# Nanobody variants against human SPTBN5

The target was human spectrin beta chain, non-erythrocytic 5 (SPTBN5).

Target sequence: TPTMEGSLEFKQHLLPGGRQPSSSSWDSCRGNLQGSSLSLFLDERMAAEKVASIALLDLTGARCERLRGRHGRKHTFSLRLTSGAEILFAAPSEEQAESWWRALGSTAA

Starting nanobody (VHH), numbered sequentially along the chain: DVQLVESGGGLVQPGGSLRLSCAASGFIFRSYAVGWFRQAPGKEREFIGGISWKGITTYYAVSVKGRFTISRDNSKNTLYLQMNSLRPEDTAVYYCAAKTGFAYELPTEYDYWGQGTLVTVSS

The two are predicted to dock like this:
């Protein structure tokens, strides 16, 4: 059973090594947090079957911060990986953003 | 069976343009990020750029930024590389490659590879 799962929007803010992408915008996914890994799936069906995840993020040593709705979304938080990559997330509500932030913060510690 | 097949390579003069295609089959194309790589004779494979699974995020190597454009059409399972202002140093075999996760510069992170298409830039 995952520690947390739900719908998210995400945007790659920094690439591994801390490099800026040439362009980036928001995309939808279904997030699944289990153990020290956050899996992103295209939709609920793919998440339920655990098939063809669009990303698998190792949270060991990661940093998670709440944001104040920058980048065109309201309920946002960021995840900075040890690789230097940084992914922004937006949840459907402030309550869900808080829940994700708490879950990701405790896993990253 | 998974396949990636590049096409559109050929001989072109300096300053010219060429559009490469990469046709994908045998996997859920829209859930994969794609990178374009090239390899000149005697050199290591070089990352050119990548594009996310919906085409929303792109990354380009400094050597091609502003000249090359990566795009994808998920309804046709096809990737494109538009190459403009071509130079002799762009001569190489061009490969498309696919991976789950975000596009990245390391070739070892990619699950599937095409066989390549030759681009020659010469007068």

All structures and outcomes here were computed rather than measured, and real binding may differ.

## 1. T57H

The first variant replaced the binder's Thr57, in CDR2, with histidine. The starting design had no reliable placement on the target, so the threonine's partners were unknown. Predicted binding after T57H was worse than that of the parent, the best design so far. The variant could not be placed reliably either, leaving the loss unexplained, and it was dropped.

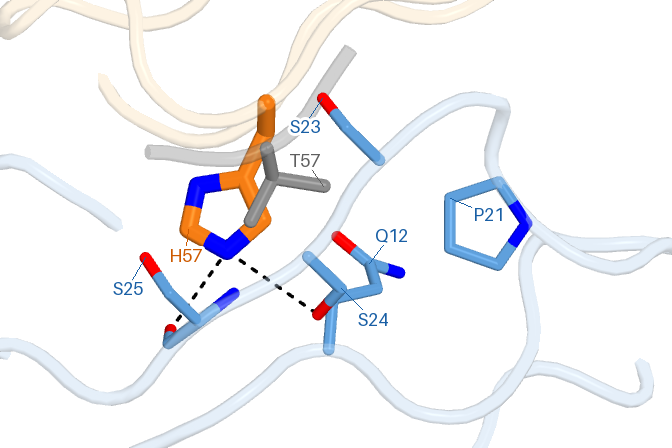
T57H, with the old side chain in gray, the new one in orange, and target residues Gln12, Pro21, Ser23, Ser24 and Ser25 in blue. Throughout, dashed lines are the polar contacts of just the one model drawn; the text counts only contacts that most of the models share.

## 2. Y59N

Y59N exchanged a CDR2 tyrosine, likewise without assignable contacts, for the smaller asparagine. The computed verdict was weaker binding. The complex remained too uncertain to show what the ring had contributed, and Tyr59 stayed.

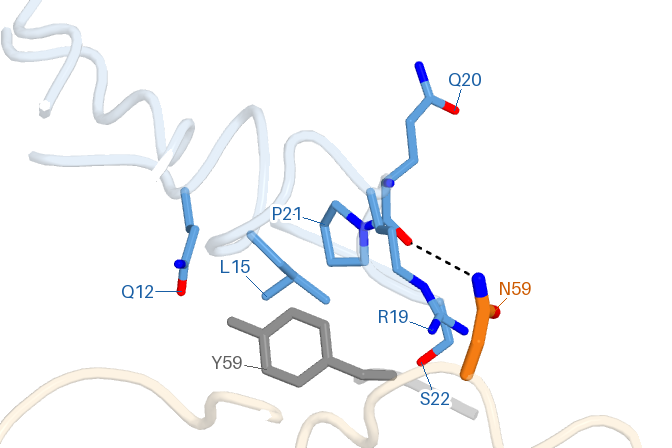
Y59N, shown with target residues Gln12, Leu15, Arg19, Gln20, Pro21 and Ser22.

## 3. Y104M

In CDR3, Tyr104, whose partners were also undefined, became a flexible methionine. Here the mutation lowered predicted binding. Again no trustworthy interface emerged to explain the result, and the starting design remained the parent.

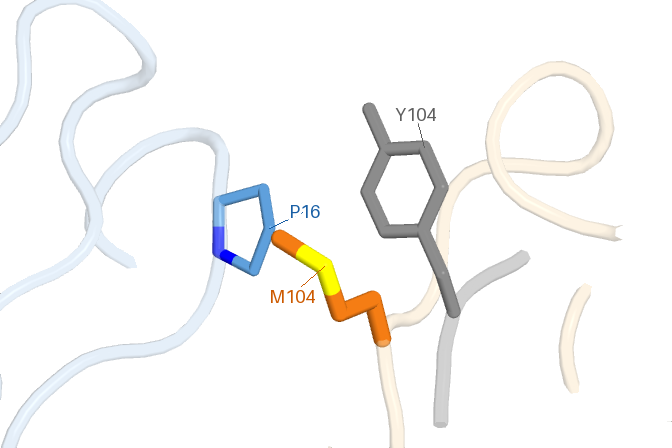
Y104M, shown with the target's Pro16.

## 4. Y104W

The same tyrosine was next changed to tryptophan. Modelled binding after Y104W was far better than that of the parent. The nanobody now took up a well-defined position, with Trp104 hydrogen-bonded to the target's Gln12. The rigid indole probably presented its NH donor in a geometry that the tyrosine hydroxyl could not match, while methionine had no side-chain donor to offer. Y104W was carried forward.

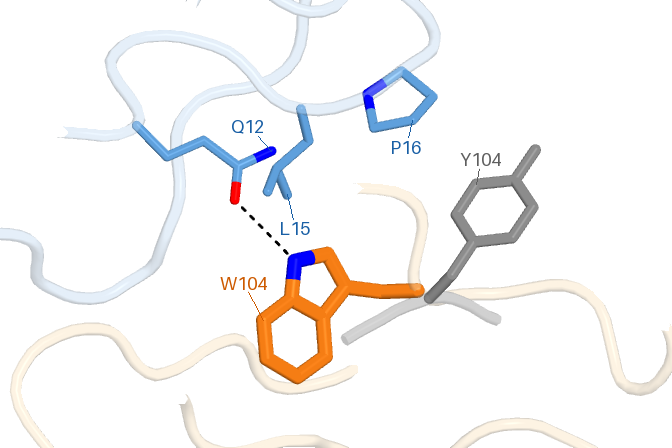
Y104W, shown with target residues Gln12, Leu15 and Pro16.

## 5. K54Q

Lys54 in CDR2 lay against the target's Asp27 and formed a salt bridge with it, and K54Q made that side chain neutral. The prediction came out about even. Gln54 still rested on Asp27, now through a hydrogen bond, and the binder's Thr57 gained contact with the target's Ser23. These interactions may have made up for the lost ion pair. The parent kept its lysine.

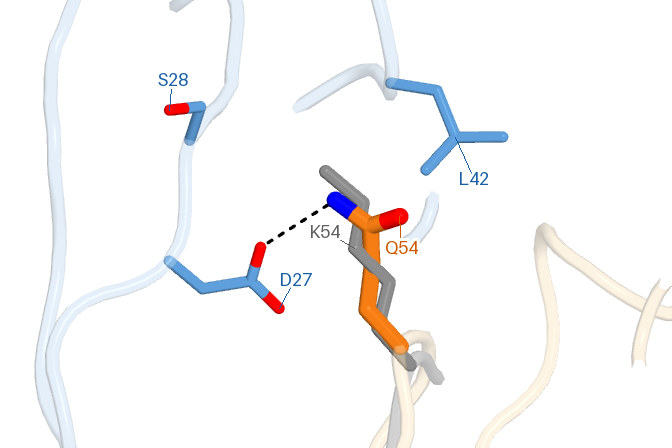
K54Q, shown with target residues Asp27, Ser28 and Leu42.

## 6. K54H

K54H put an imidazole ring in place of the same lysine, the partner of the target's Asp27. This sharply reduced expected binding, and the nanobody no longer had a dependable position on the target. Loss of charge alone was an unlikely cause, since glutamine had been tolerated. More plausibly, the shorter, stiffer histidine could not adjust to meet the carboxylate. The mutation was discarded.

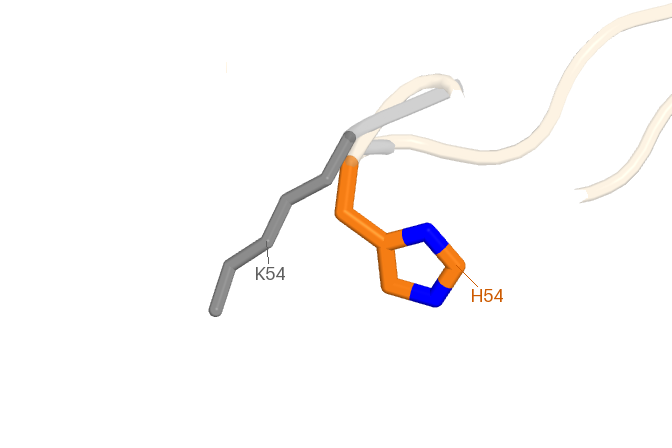
K54H, with the parent superposed on the new pose and no target residue near enough to draw.

## 7. F102Q

Phe102 in CDR3 sat among the target's Phe10, Gln12, Leu40, Ala55, Leu57 and Ile87, and made a backbone hydrogen bond to Gln12. With F102Q, computed binding was far worse than that of the parent. The binding mode became uncertain, so no contacts could be read for the glutamine. The phenyl ring had occupied a largely hydrophobic patch on the target's strands, where a polar amide would presumably fill less space and be costly to bury. Phe102 was retained.

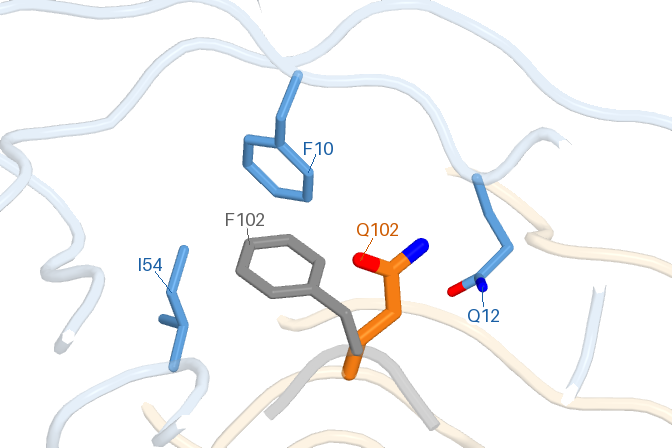
F102Q, with the parent superposed on the new pose and target residues Phe10, Gln12 and Ile54 drawn.

## 8. W53E

W53E substituted glutamate for the CDR2 tryptophan that leaned on the target's Phe10 and Ile54. The predicted result was much weaker binding, and the complex lost its defined arrangement. Because the binder's Trp53 and Phe102 both touched Phe10, they likely covered one continuous nonpolar surface, a poor setting for a carboxylate. The parent was unchanged.

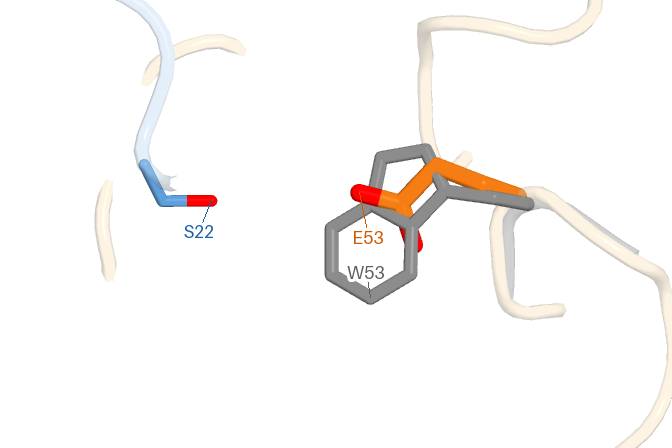
W53E, with the parent superposed on the new pose and the target's Ser22 drawn.

## 9. W104I

The binder's Trp104, hydrogen-bonded to the target's Gln12, was changed to isoleucine. Here W104I cut modelled binding severely and left the nanobody's placement unresolved. Taken with methionine and tyrosine, this suggested that neither hydrophobicity nor an aromatic ring was enough, and that the indole's size and donor geometry mattered. Trp104 stayed.

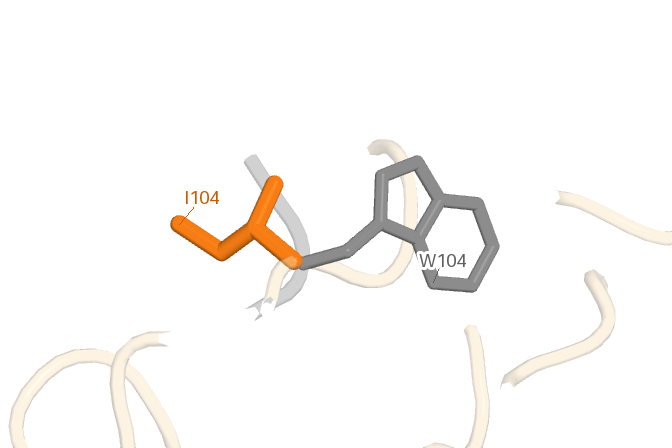
W104I, with the parent superposed on the new pose and no target residue within drawing range.

## 10. K54R

K54R kept the positive charge of the CDR2 lysine paired with the target's Asp27, but spread it over a guanidinium group. Predicted binding was better than that of the parent. Arg54 preserved both the packing and the salt bridge, and added hydrogen bonds to the backbone of the target's Ser28 and Leu42. Its longer reach and extra donors probably accounted for the gain in this background. K54R joined Y104W in the parent.

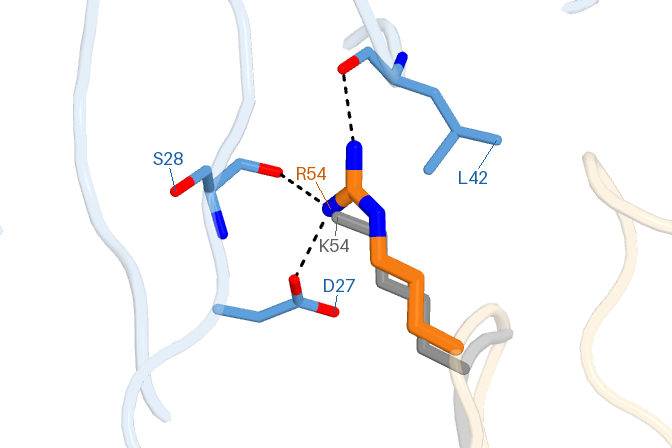
K54R, shown with target residues Asp27, Ser28 and Leu42.

## 11. I56K

Ile56 in CDR2 rested against the target's Ser25 and Asp27, and I56K replaced it with lysine. The computed verdict was stronger binding. Lys56 stayed against Asp27 and hydrogen-bonded to Ser25, including a link from main chain to main chain. Elsewhere, the binder's Thr57 lost its packing against the target's Ser24, and its Tyr59 lost a hydrogen bond to the target's Arg19.

No salt bridge appeared for Lys56, so the benefit may have come from removing a beta-branched side chain and letting the two backbones pair. I56K was carried forward.

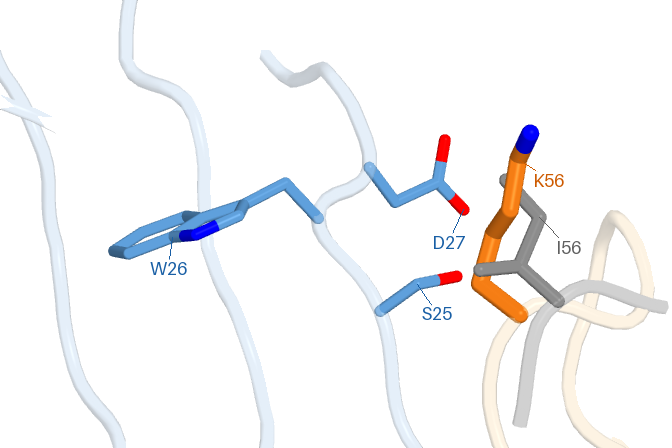
I56K, shown with target residues Ser25, Trp26 and Asp27.

## 12. T57Y

In this parent, the binder's Thr57 touched the target's Pro21 and hydrogen-bonded to its Ser24. Enlarging it with T57Y lowered expected binding. Tyr57 reached the target's Phe10, Gln12 and Ser24, but gave up the hydrogen bond and the Pro21 contact. The binder's Ile28 newly met the target's Ala52, and its Thr58 and Tyr59 gained hydrogen bonds to the target's Ser23 and Gln12, respectively. Meanwhile, Trp104 came away from the target's Leu15.

The added contacts apparently did not repay the disturbance. Histidine had also fared worse here, consistent with a position suited to a small side chain, and Thr57 was kept.

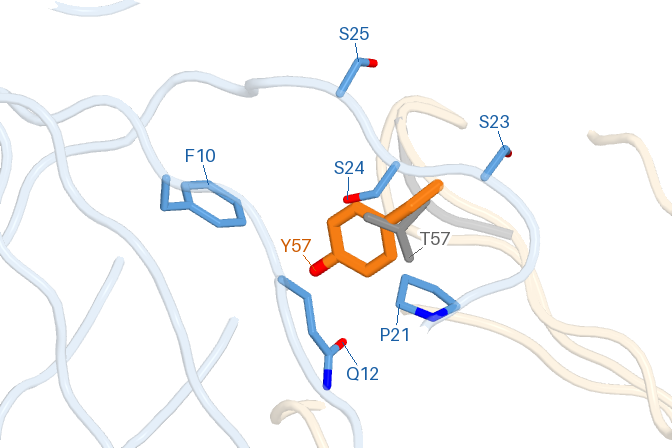
T57Y, shown with target residues Phe10, Gln12, Pro21, Ser23, Ser24 and Ser25.

## 13. R54K

R54K restored lysine where the binder's arginine had engaged the target's Asp27 and the backbone of Ser28 and Leu42. The prediction showed no real difference. Lys54 held the packing and salt bridge with Asp27 and hydrogen-bonded to Ser28, while the binder's Tyr59 regained its bond to the target's Arg19. Arginine's earlier advantage thus seemed to depend on context, with lysine able to compensate once Lys56 was present. The parent retained Arg54.

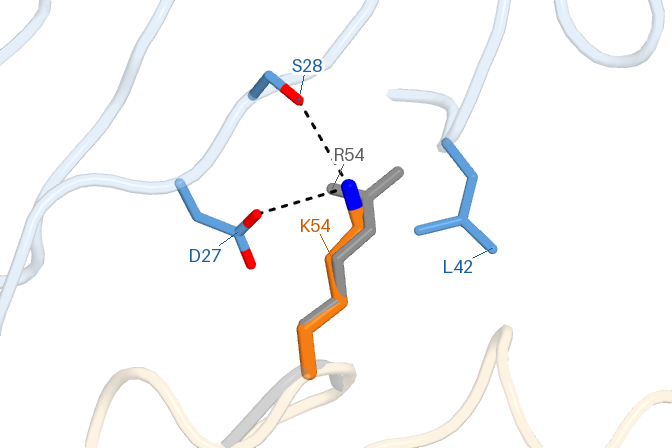
R54K, shown with target residues Asp27, Ser28 and Leu42.

## 14. K56W

The binder's Lys56, bonded to the target's Ser25 and lying against Asp27, became tryptophan. The call for K56W was about equal predicted binding. Trp56 maintained the main-chain pairing with Ser25 and packed against both residues. The binder's Tyr59 recovered its hydrogen bond to the target's Arg19, while its Tyr60 lost packing against the target's Ser22. That such different side chains performed alike pointed to backbone pairing, more than charge, as the useful feature. Lys56 was kept.

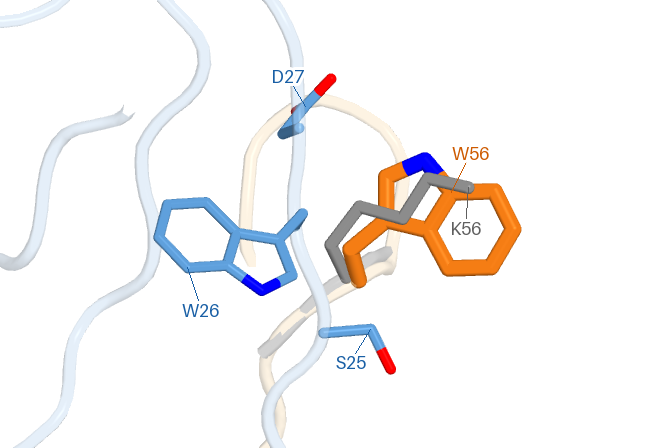
K56W, shown with target residues Ser25, Trp26 and Asp27.

## The resulting design and the target's preferences

The best design overall carried Y104W, K54R and I56K. Its predicted binding was far better than that of the start, and its interface was modelled with confidence.

Final sequence: DVQLVESGGGLVQPGGSLRLSCAASGFIFRSYAVGWFRQAPGKEREFIGGISWRGKTTYYAVSVKGRFTISRDNSKNTLYLQMNSLRPEDTAVYYCAAKTGFAWELPTEYDYWGQGTLVTVSS

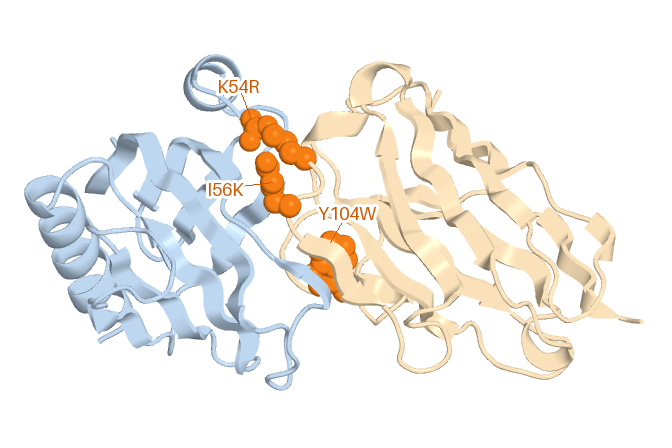
The whole final complex, with the target in pale blue, the binder in pale orange and the side chains that differ from the start as orange spheres.

The predictions favored an aromatic core: the binder's Phe102 in the hydrophobic patch around the target's Phe10, Leu40, Ala55, Leu57 and Ile87, and its Trp53 against the target's Phe10 and Ile54. At binder position 104 they preferred tryptophan, which bonded to the target's Gln12 and, in the final complex, also touched Leu15.

Along the target's polar stretch from Ser22 to Ser28, they favored a long, flexible donor at binder position 54 facing Asp27, with arginine matching or beating lysine. Binder position 56 accepted lysine or tryptophan, both of which paired with the Ser25 backbone, while position 57 did best as a small threonine. Main-chain bonds from the binder's Thr58 to the target's Ser22 and Ser23, and from its Gly101 to the target's Ile54, extended the interface, though neither position was varied.

The changes to avoid, by these predictions, were polar replacements for the binder's Trp53, Tyr59 or Phe102, aliphatic residues at 104, histidine at 54, and bulky rings at 57.